# Edits to a minibinder against bis(5'-nucleosyl)-tetraphosphatase

The target is bis(5'-nucleosyl)-tetraphosphatase [asymmetrical] from Eumetazoa.

Target sequence: MATSRAAGFIIYRRLKSVEYLLLQASYGSFHWTPPKGHVDPGEDDMTTAFRETFEESGLHKDLINVHSDMEFHLNYKAYGKSKTVVYWLAELTAKNAEIKLSDEHQAFKWVEYPEALNLSGFDDLKRLFTKCNEYLNSL

Starting binder sequence: QVIITTIVVDGEILTITIIYDEDTKTTIIITTDDKGNIKEVIQFSENGAPVPDLDMQDIKDLLKDNQQ

Modelled complex:
């Protein structure tokens, strides 16, 4: 049975501090998440994460360095279907790259860790930001 | 449970699909036009708690599963 599966990146940049990219959905409850999207049939998660990041934020893969050892899986059930979202932590190396939203999002923000927690409405996503922030601070 | 109804707004016939999820205690309301294009999606919970993260493909799949 096909399960809903999405993949994306927890994108950060280093200015005076670490800032995370969050996109606001233009539909539903207008929730905030990192760039992510549905895994197409036959596509692997990493390819999906790069494709959806470009589609949703305009950030090309050449600007993104992935921390491949910082892979996270969120699993939940809603409306009778199981959903998995795979995220990797990734650095935006072009700190001033322009964000270009798709129609599926209405806003974006670059936020420090405390606001990333505040904007994230989901406990699982909050835990991912905490792990990422601890990792980045240990470097 | 699913409720499907129609309304007319400015001469356009719209289909309203209302789906309640017992597990998450959340409701999704999907408005489509007569060609099946999604015009609006509203999600909320009984107590204001965060609703599950659904992408647009998830919403299209819900329509397909519940409008047959």
């Amino acid at each position: 049975m096909a399960t809903s599966r999405a993949a994306g990146f927890i994108i950060y940049r280093r200015l005076k501090s670490v800032e995370y990219l969050l996109l606001q959905a233009s539909y539903g409850s207008f929730h905030w998440t990192p760039p992510k999207g549905h895994v197409d049939p036959g596509e692997d998660d990493m390819t999906t994460a790069f494709r959806e990041t470009f589609e949703e934020s305009g950030l090309h893969k050449d600007l993104i360095n992935v921390h491949s050892d910082m892979e996270f899986h969120l699993n939940y059930k809603a409306y009778g279907k199981s959903k998995t979202v795979v995220y990797w932590l990734a650095e935006l190396t072009a700190k001033n790259a322009e964000i270009k939203l798709s129609d599926e999002h209405q806003a974006f923000k670059w936020v420090e860790y405390p606001e990333a927690l505040n904007l994230s409405g989901f406990d699982d996503l909050k835990r991912l930001f905490t792990k990422c922030n601890e990792y980045l601070n240990s470097l | 449970q699913v409720i499907i109804t129609t309304i007319v707004v400015d001469g356009e016939i719209l289909t309203i699909t209302i789906i309640y999820d017992e597990d998450t205690k959340t409701t999704i309301i999907i408005t489509t036009d007569d060609k099946g294009n999604i015009k609006e999606v509203i999600q909320f919970s009984e107590n204001g708690a965060p609703v599950p993260d659904l992408d647009m493909q998830d919403i299209k799949d819900l329509l397909k599963d519940n409008q047959q």

All structures and binding outcomes are computed predictions, untested by experiment.

## V41Y+D53N

The V41Y+D53N variant, modelled against the target, appears a weaker binder than its parent, the starting design. Binder loop residue D53 forms a salt bridge with target K36 and a hydrogen bond with target H31; neutral N53 makes neither. On strand 4, Y41 still packs on target Y27 but loses valine's backbone hydrogen bond to target G28. Either loss could contribute.

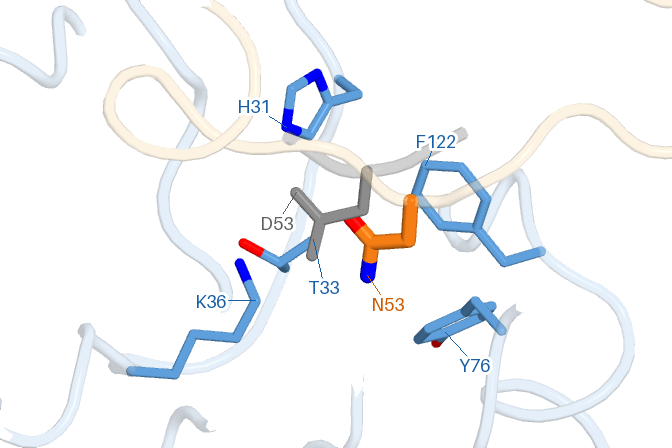
D53N near target H31, K36, Y76 and F122, with the old side chain gray, the new one orange and target residues blue. These views use one predicted model apiece and draw its polar contacts as dashes; only those that persist from model to model count as bonds in the text.

## I28V+P52L

When I28V+P52L is introduced, predicted binding declines. On binder strand 3, V28 still packs against target Y79 but lacks isoleucine's backbone hydrogen bond to it. In the loop, L52 touches target Y79 as well as A78, while binder P50 leaves target F122. Removing proline may loosen the loop, though the edits are not separated.

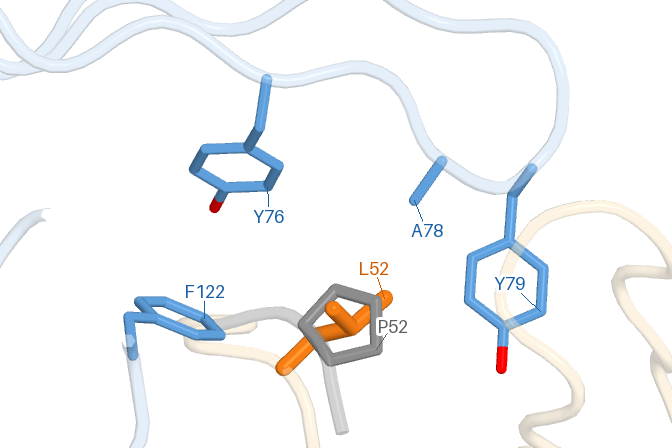
P52L near target Y76, A78, Y79 and F122.

## I19T+L54Y

Given I19T+L54Y, binding is expected to diminish. Binder positions 19, on strand 2, and 54, in the loop, both keep their packing on target Y79, although threonine offers less nonpolar surface. Y54 gains a hydrogen bond to the backbone of target A78, but the bond from the L54 backbone to target Y27 disappears, a possibly unfavorable exchange.

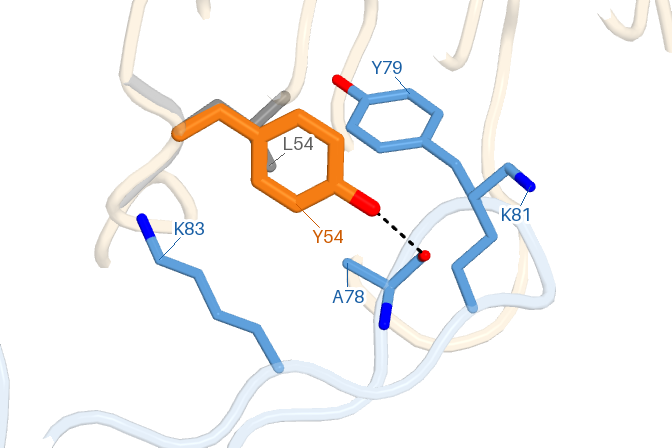
L54Y near target A78, Y79, K81 and K83.

## I28K+P50H

On this prediction, I28K+P50H makes binding far weaker. In the parent, I28 lies against target Y79 and loop residue P50 against target G121 and F122. The variant cannot be placed reliably, so its contacts are unknown. Polar side chains plausibly suit these nonpolar contacts poorly.

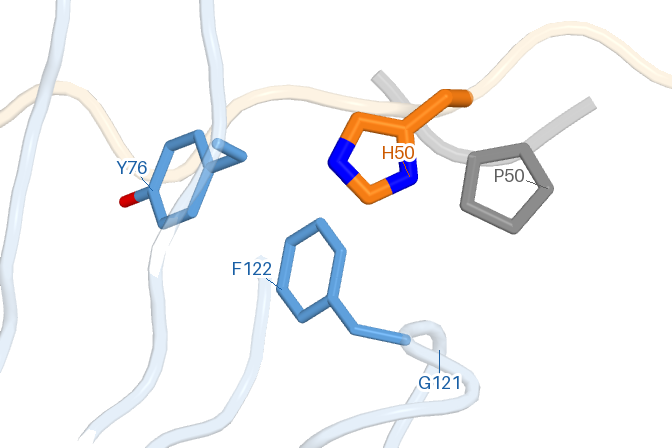
P50H, overlaid on the parent's pose, near target Y76, G121 and F122.

## D58Y

D58Y is expected to weaken the complex greatly. On the binder's helix, D58 hydrogen-bonds to target S4 and forms a salt bridge with target K83. No dependable bound arrangement emerges for Y58. Tyrosine removes the charge and adds bulk, suggesting that this site favors a compact acid.

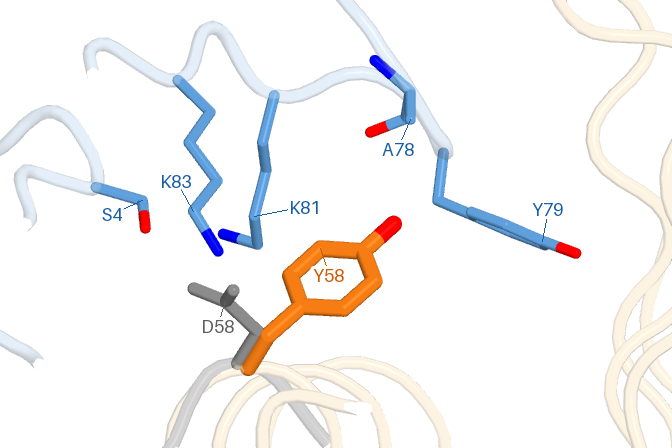
D58Y, overlaid on the parent's pose, near target S4, A78, Y79, K81 and K83.

## L62A+D65G

The L62A+D65G variant is predicted to bind about as well as the parent, which is retained. Both edits shorten helix side chains: A62 only grazes target Y79, where leucine packed, and G65 gives up the salt bridge to target K81. Binder D61 pairs with that lysine instead, which may compensate.

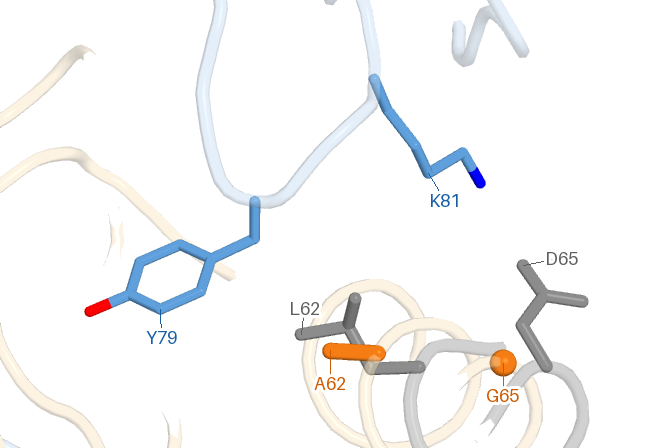
L62A+D65G near target Y79 and K81.

## V41H+D65Y

In the modelled complex, V41H+D65Y seems a weaker binder. H41 preserves valine's contacts with target Y27 and G28, while Y65 loses the salt bridge to target K81 and finds no stable partner. Binder L54, M56 and I59 all lose their contacts with target Y27, which may matter more than the changes at the edited sites.

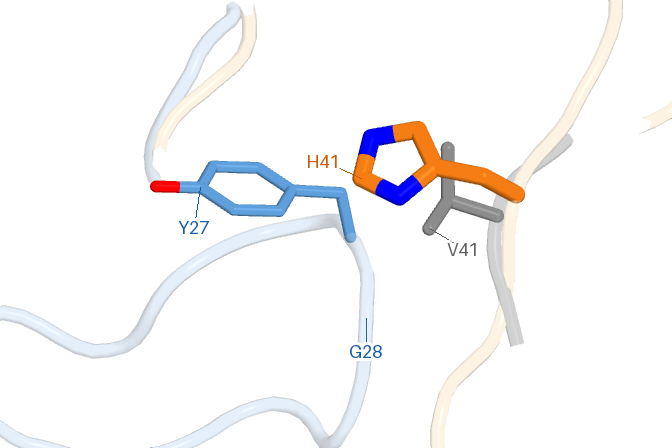
V41H near target Y27 and G28.

## I28L+V51P

With I28L+V51P, predicted binding improves, and this variant becomes the parent. L28 keeps the packing on target Y79 without isoleucine's backbone hydrogen bond. In the loop, P51 packs on target S29 as valine did and adds a backbone hydrogen bond to target H31. Binder Q43 gains a hydrogen bond to target Y79, and binder P52 reaches target Y76. Three consecutive prolines may hold the loop in a suitable shape, but neither edit can be credited alone.

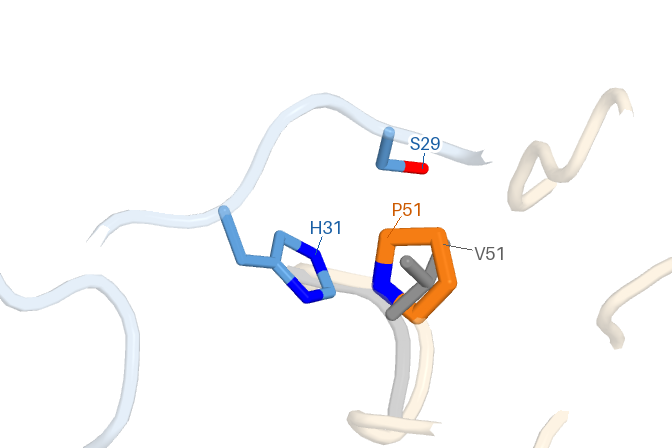
V51P near target S29 and H31.

## I19F+P52D

For I19F+P52D, the model expects greatly diminished binding. F19 packs on target Y79 as isoleucine did. D52, however, makes only glancing contacts where proline rested on target Y76 and A78, and binder P51 loses its bond to target H31. A flexible, charged residue probably fits this largely nonpolar patch poorly, although F19 may share the cost.

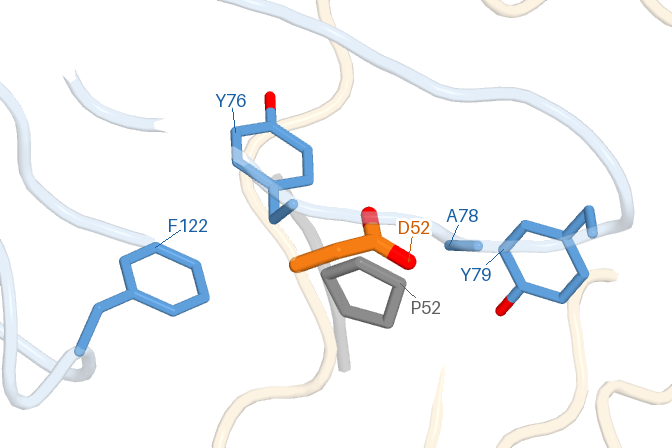
P52D near target Y76, A78, Y79 and F122.

## Q43Y

Q43Y would, by prediction, make binding weaker. On binder strand 4, Q43 packs on target G28 and hydrogen-bonds to target Y79. Y43 covers target G28 and S29 but misses that bond. Binder P51 and P52 also lose contacts with target H31 and Y76, respectively, so glutamine may help seat the neighboring loop.

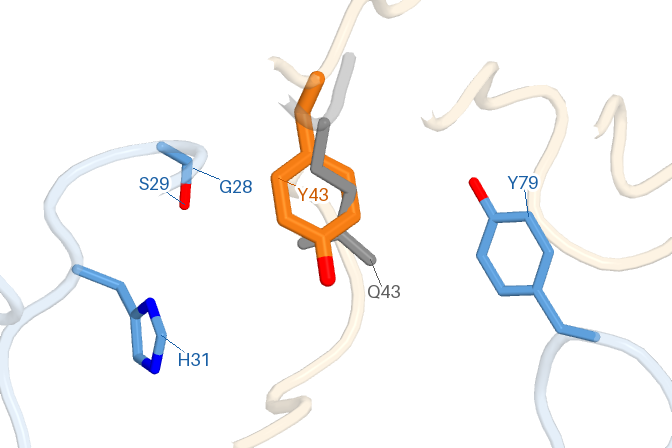
Q43Y near target G28, S29, H31 and Y79.

## T26V+M56V

T26V+M56V is expected to weaken the complex markedly. On binder strand 3, V26 lacks threonine's hydroxyl and replaces a hydrogen bond to target Y79 with packing. On the helix, V56 touches target E104 instead of Y27, and binder P51 loses its bond to target H31. Valine is shorter than methionine and less suited to helices, but either edit could be responsible.

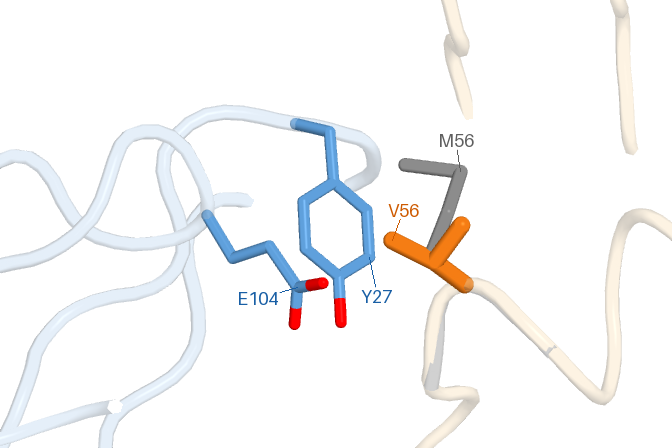
M56V near target Y27 and E104.

## D58S

Compared with the parent, D58S has worse predicted binding. S58 scarcely reaches target S4 or K83, losing aspartate's hydrogen bond and salt bridge. Since both a small and a large neutral replacement fare worse, the carboxylate itself probably matters.

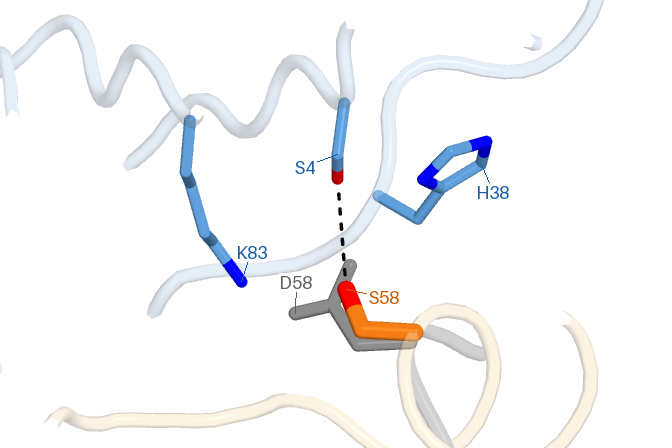
D58S near target S4, H38 and K83.

## I42A+D65Q

The modelled I42A+D65Q variant appears to bind more weakly. Binder position 42, on strand 4, only brushes target G28 with either side chain. Q65 loses the salt bridge to target K81, and binder D61 takes it over, as in the neutral L62A+D65G variant. That exchange therefore explains little; the loss of the bond between binder P51 and target H31 may contribute.

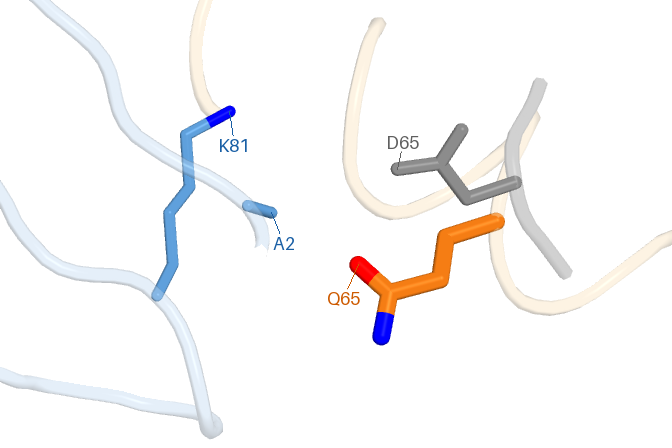
D65Q near target A2 and K81.

## Q43V

When Q43V enters the parent, modelled binding declines. V43 still packs on target G28, but its side chain cannot hydrogen-bond to target Y79. Binder P50, P51 and P52 lose contacts with target G121, H31 and Y76, respectively, again suggesting that glutamine supports the loop's placement.

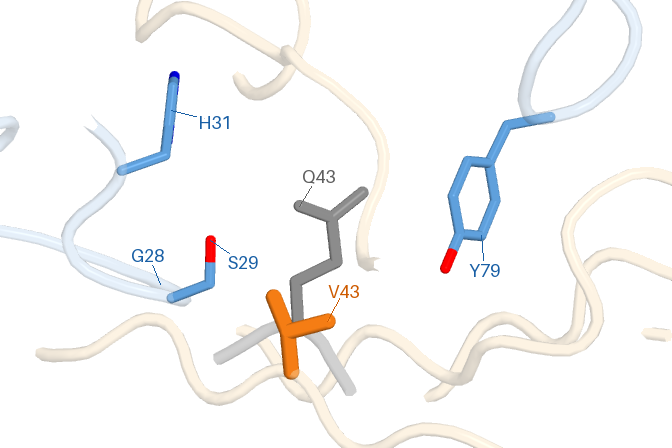
Q43V near target G28, S29, H31 and Y79.

## I19F+Q43L

Given I19F+Q43L, expected binding is reduced. F19 keeps the packing on target Y79, and L43 that on target G28. The hydrogen bonds from binder Q43 to target Y79 and from binder P51 to target H31 both disappear. This matches the other replacements of Q43, although an effect of F19 cannot be excluded.

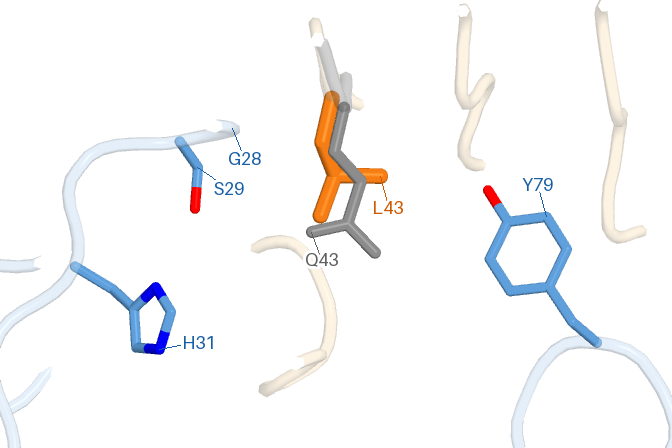
Q43L near target G28, S29, H31 and Y79.

## D21L+P52I

On this prediction, D21L+P52I makes binding much weaker. On binder strand 2, L21 packs on target Y79 but cannot reproduce aspartate's hydrogen bond to its backbone. I52 loses proline's packing on target Y76 and A78. Binder I19, T26 and L28 also lose contacts with target Y79, suggesting that the pair disturbs how the sheet meets this tyrosine.

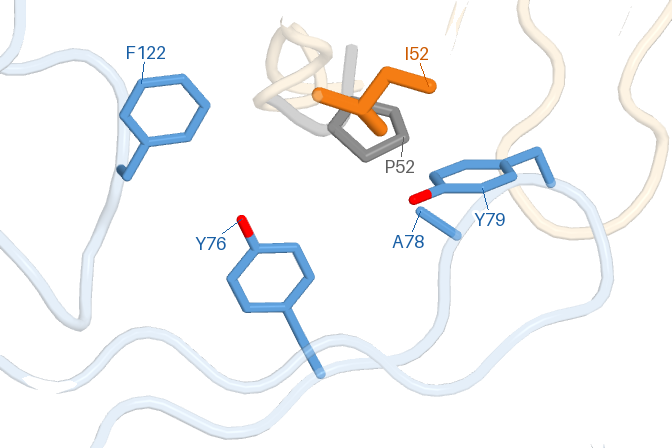
P52I near target Y76, A78, Y79 and F122.

## T26S

T26S is expected to strengthen the complex and is carried forward. Binder T26 hydrogen-bonds to target Y79, whereas S26, lacking the methyl group, makes only marginal contact. Binder P52 now packs on that tyrosine. The smaller side chain may let Y79 settle against the loop, but the contacts do not fully explain the gain.

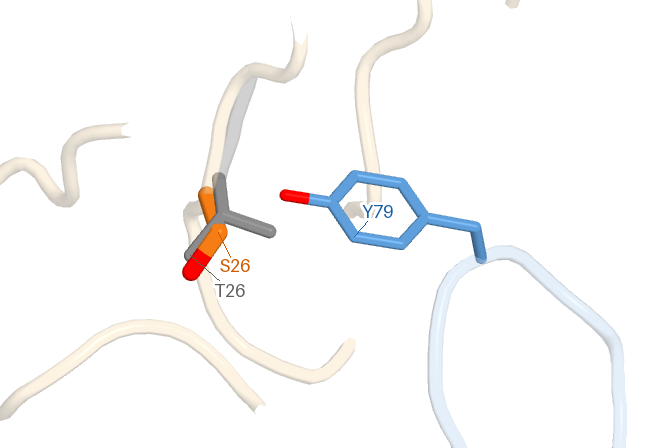
T26S near target Y79.

## Final design

The best design carries T26S+I28L+V51P. It is predicted to bind far better than the starting design, with a confidently modelled interface.

Final binder sequence: QVIITTIVVDGEILTITIIYDEDTKSTLIITTDDKGNIKEVIQFSENGAPPPDLDMQDIKDLLKDNQQ

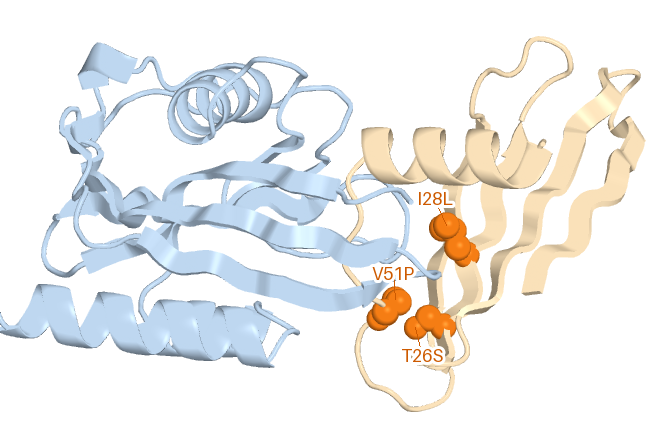
The final complex, with the target pale blue, the binder pale orange and side chains that differ from the start as orange spheres.

## What the predictions favor

The predictions favor surrounding target Y79 with nonpolar side chains at binder I19, L28, P52 and L54, supported by hydrogen bonds from binder D21 and Q43. Glutamine outperforms tyrosine and valine at 43, and serine outperforms threonine at 26. The preferred loop has prolines at 50 to 52, which between them meet target S29, H31, Y76, A78, G121 and F122.

Acids suit the target's lysines: binder D53 pairs with target K36, and binder D55 and D58 with target K83, the evidence being clearest for D58. Binder V41, M56 and I59 supply nonpolar packing on target Y27. Binder positions 62 and 65 appear more tolerant, at least when shortened together.

The predictions argue against replacing Q43 or neutralizing D58. Less certainly, because the edits came in pairs, they discourage replacing P50 or P52, placing lysine at 28, shortening M56 and removing the acids at 21 or 53.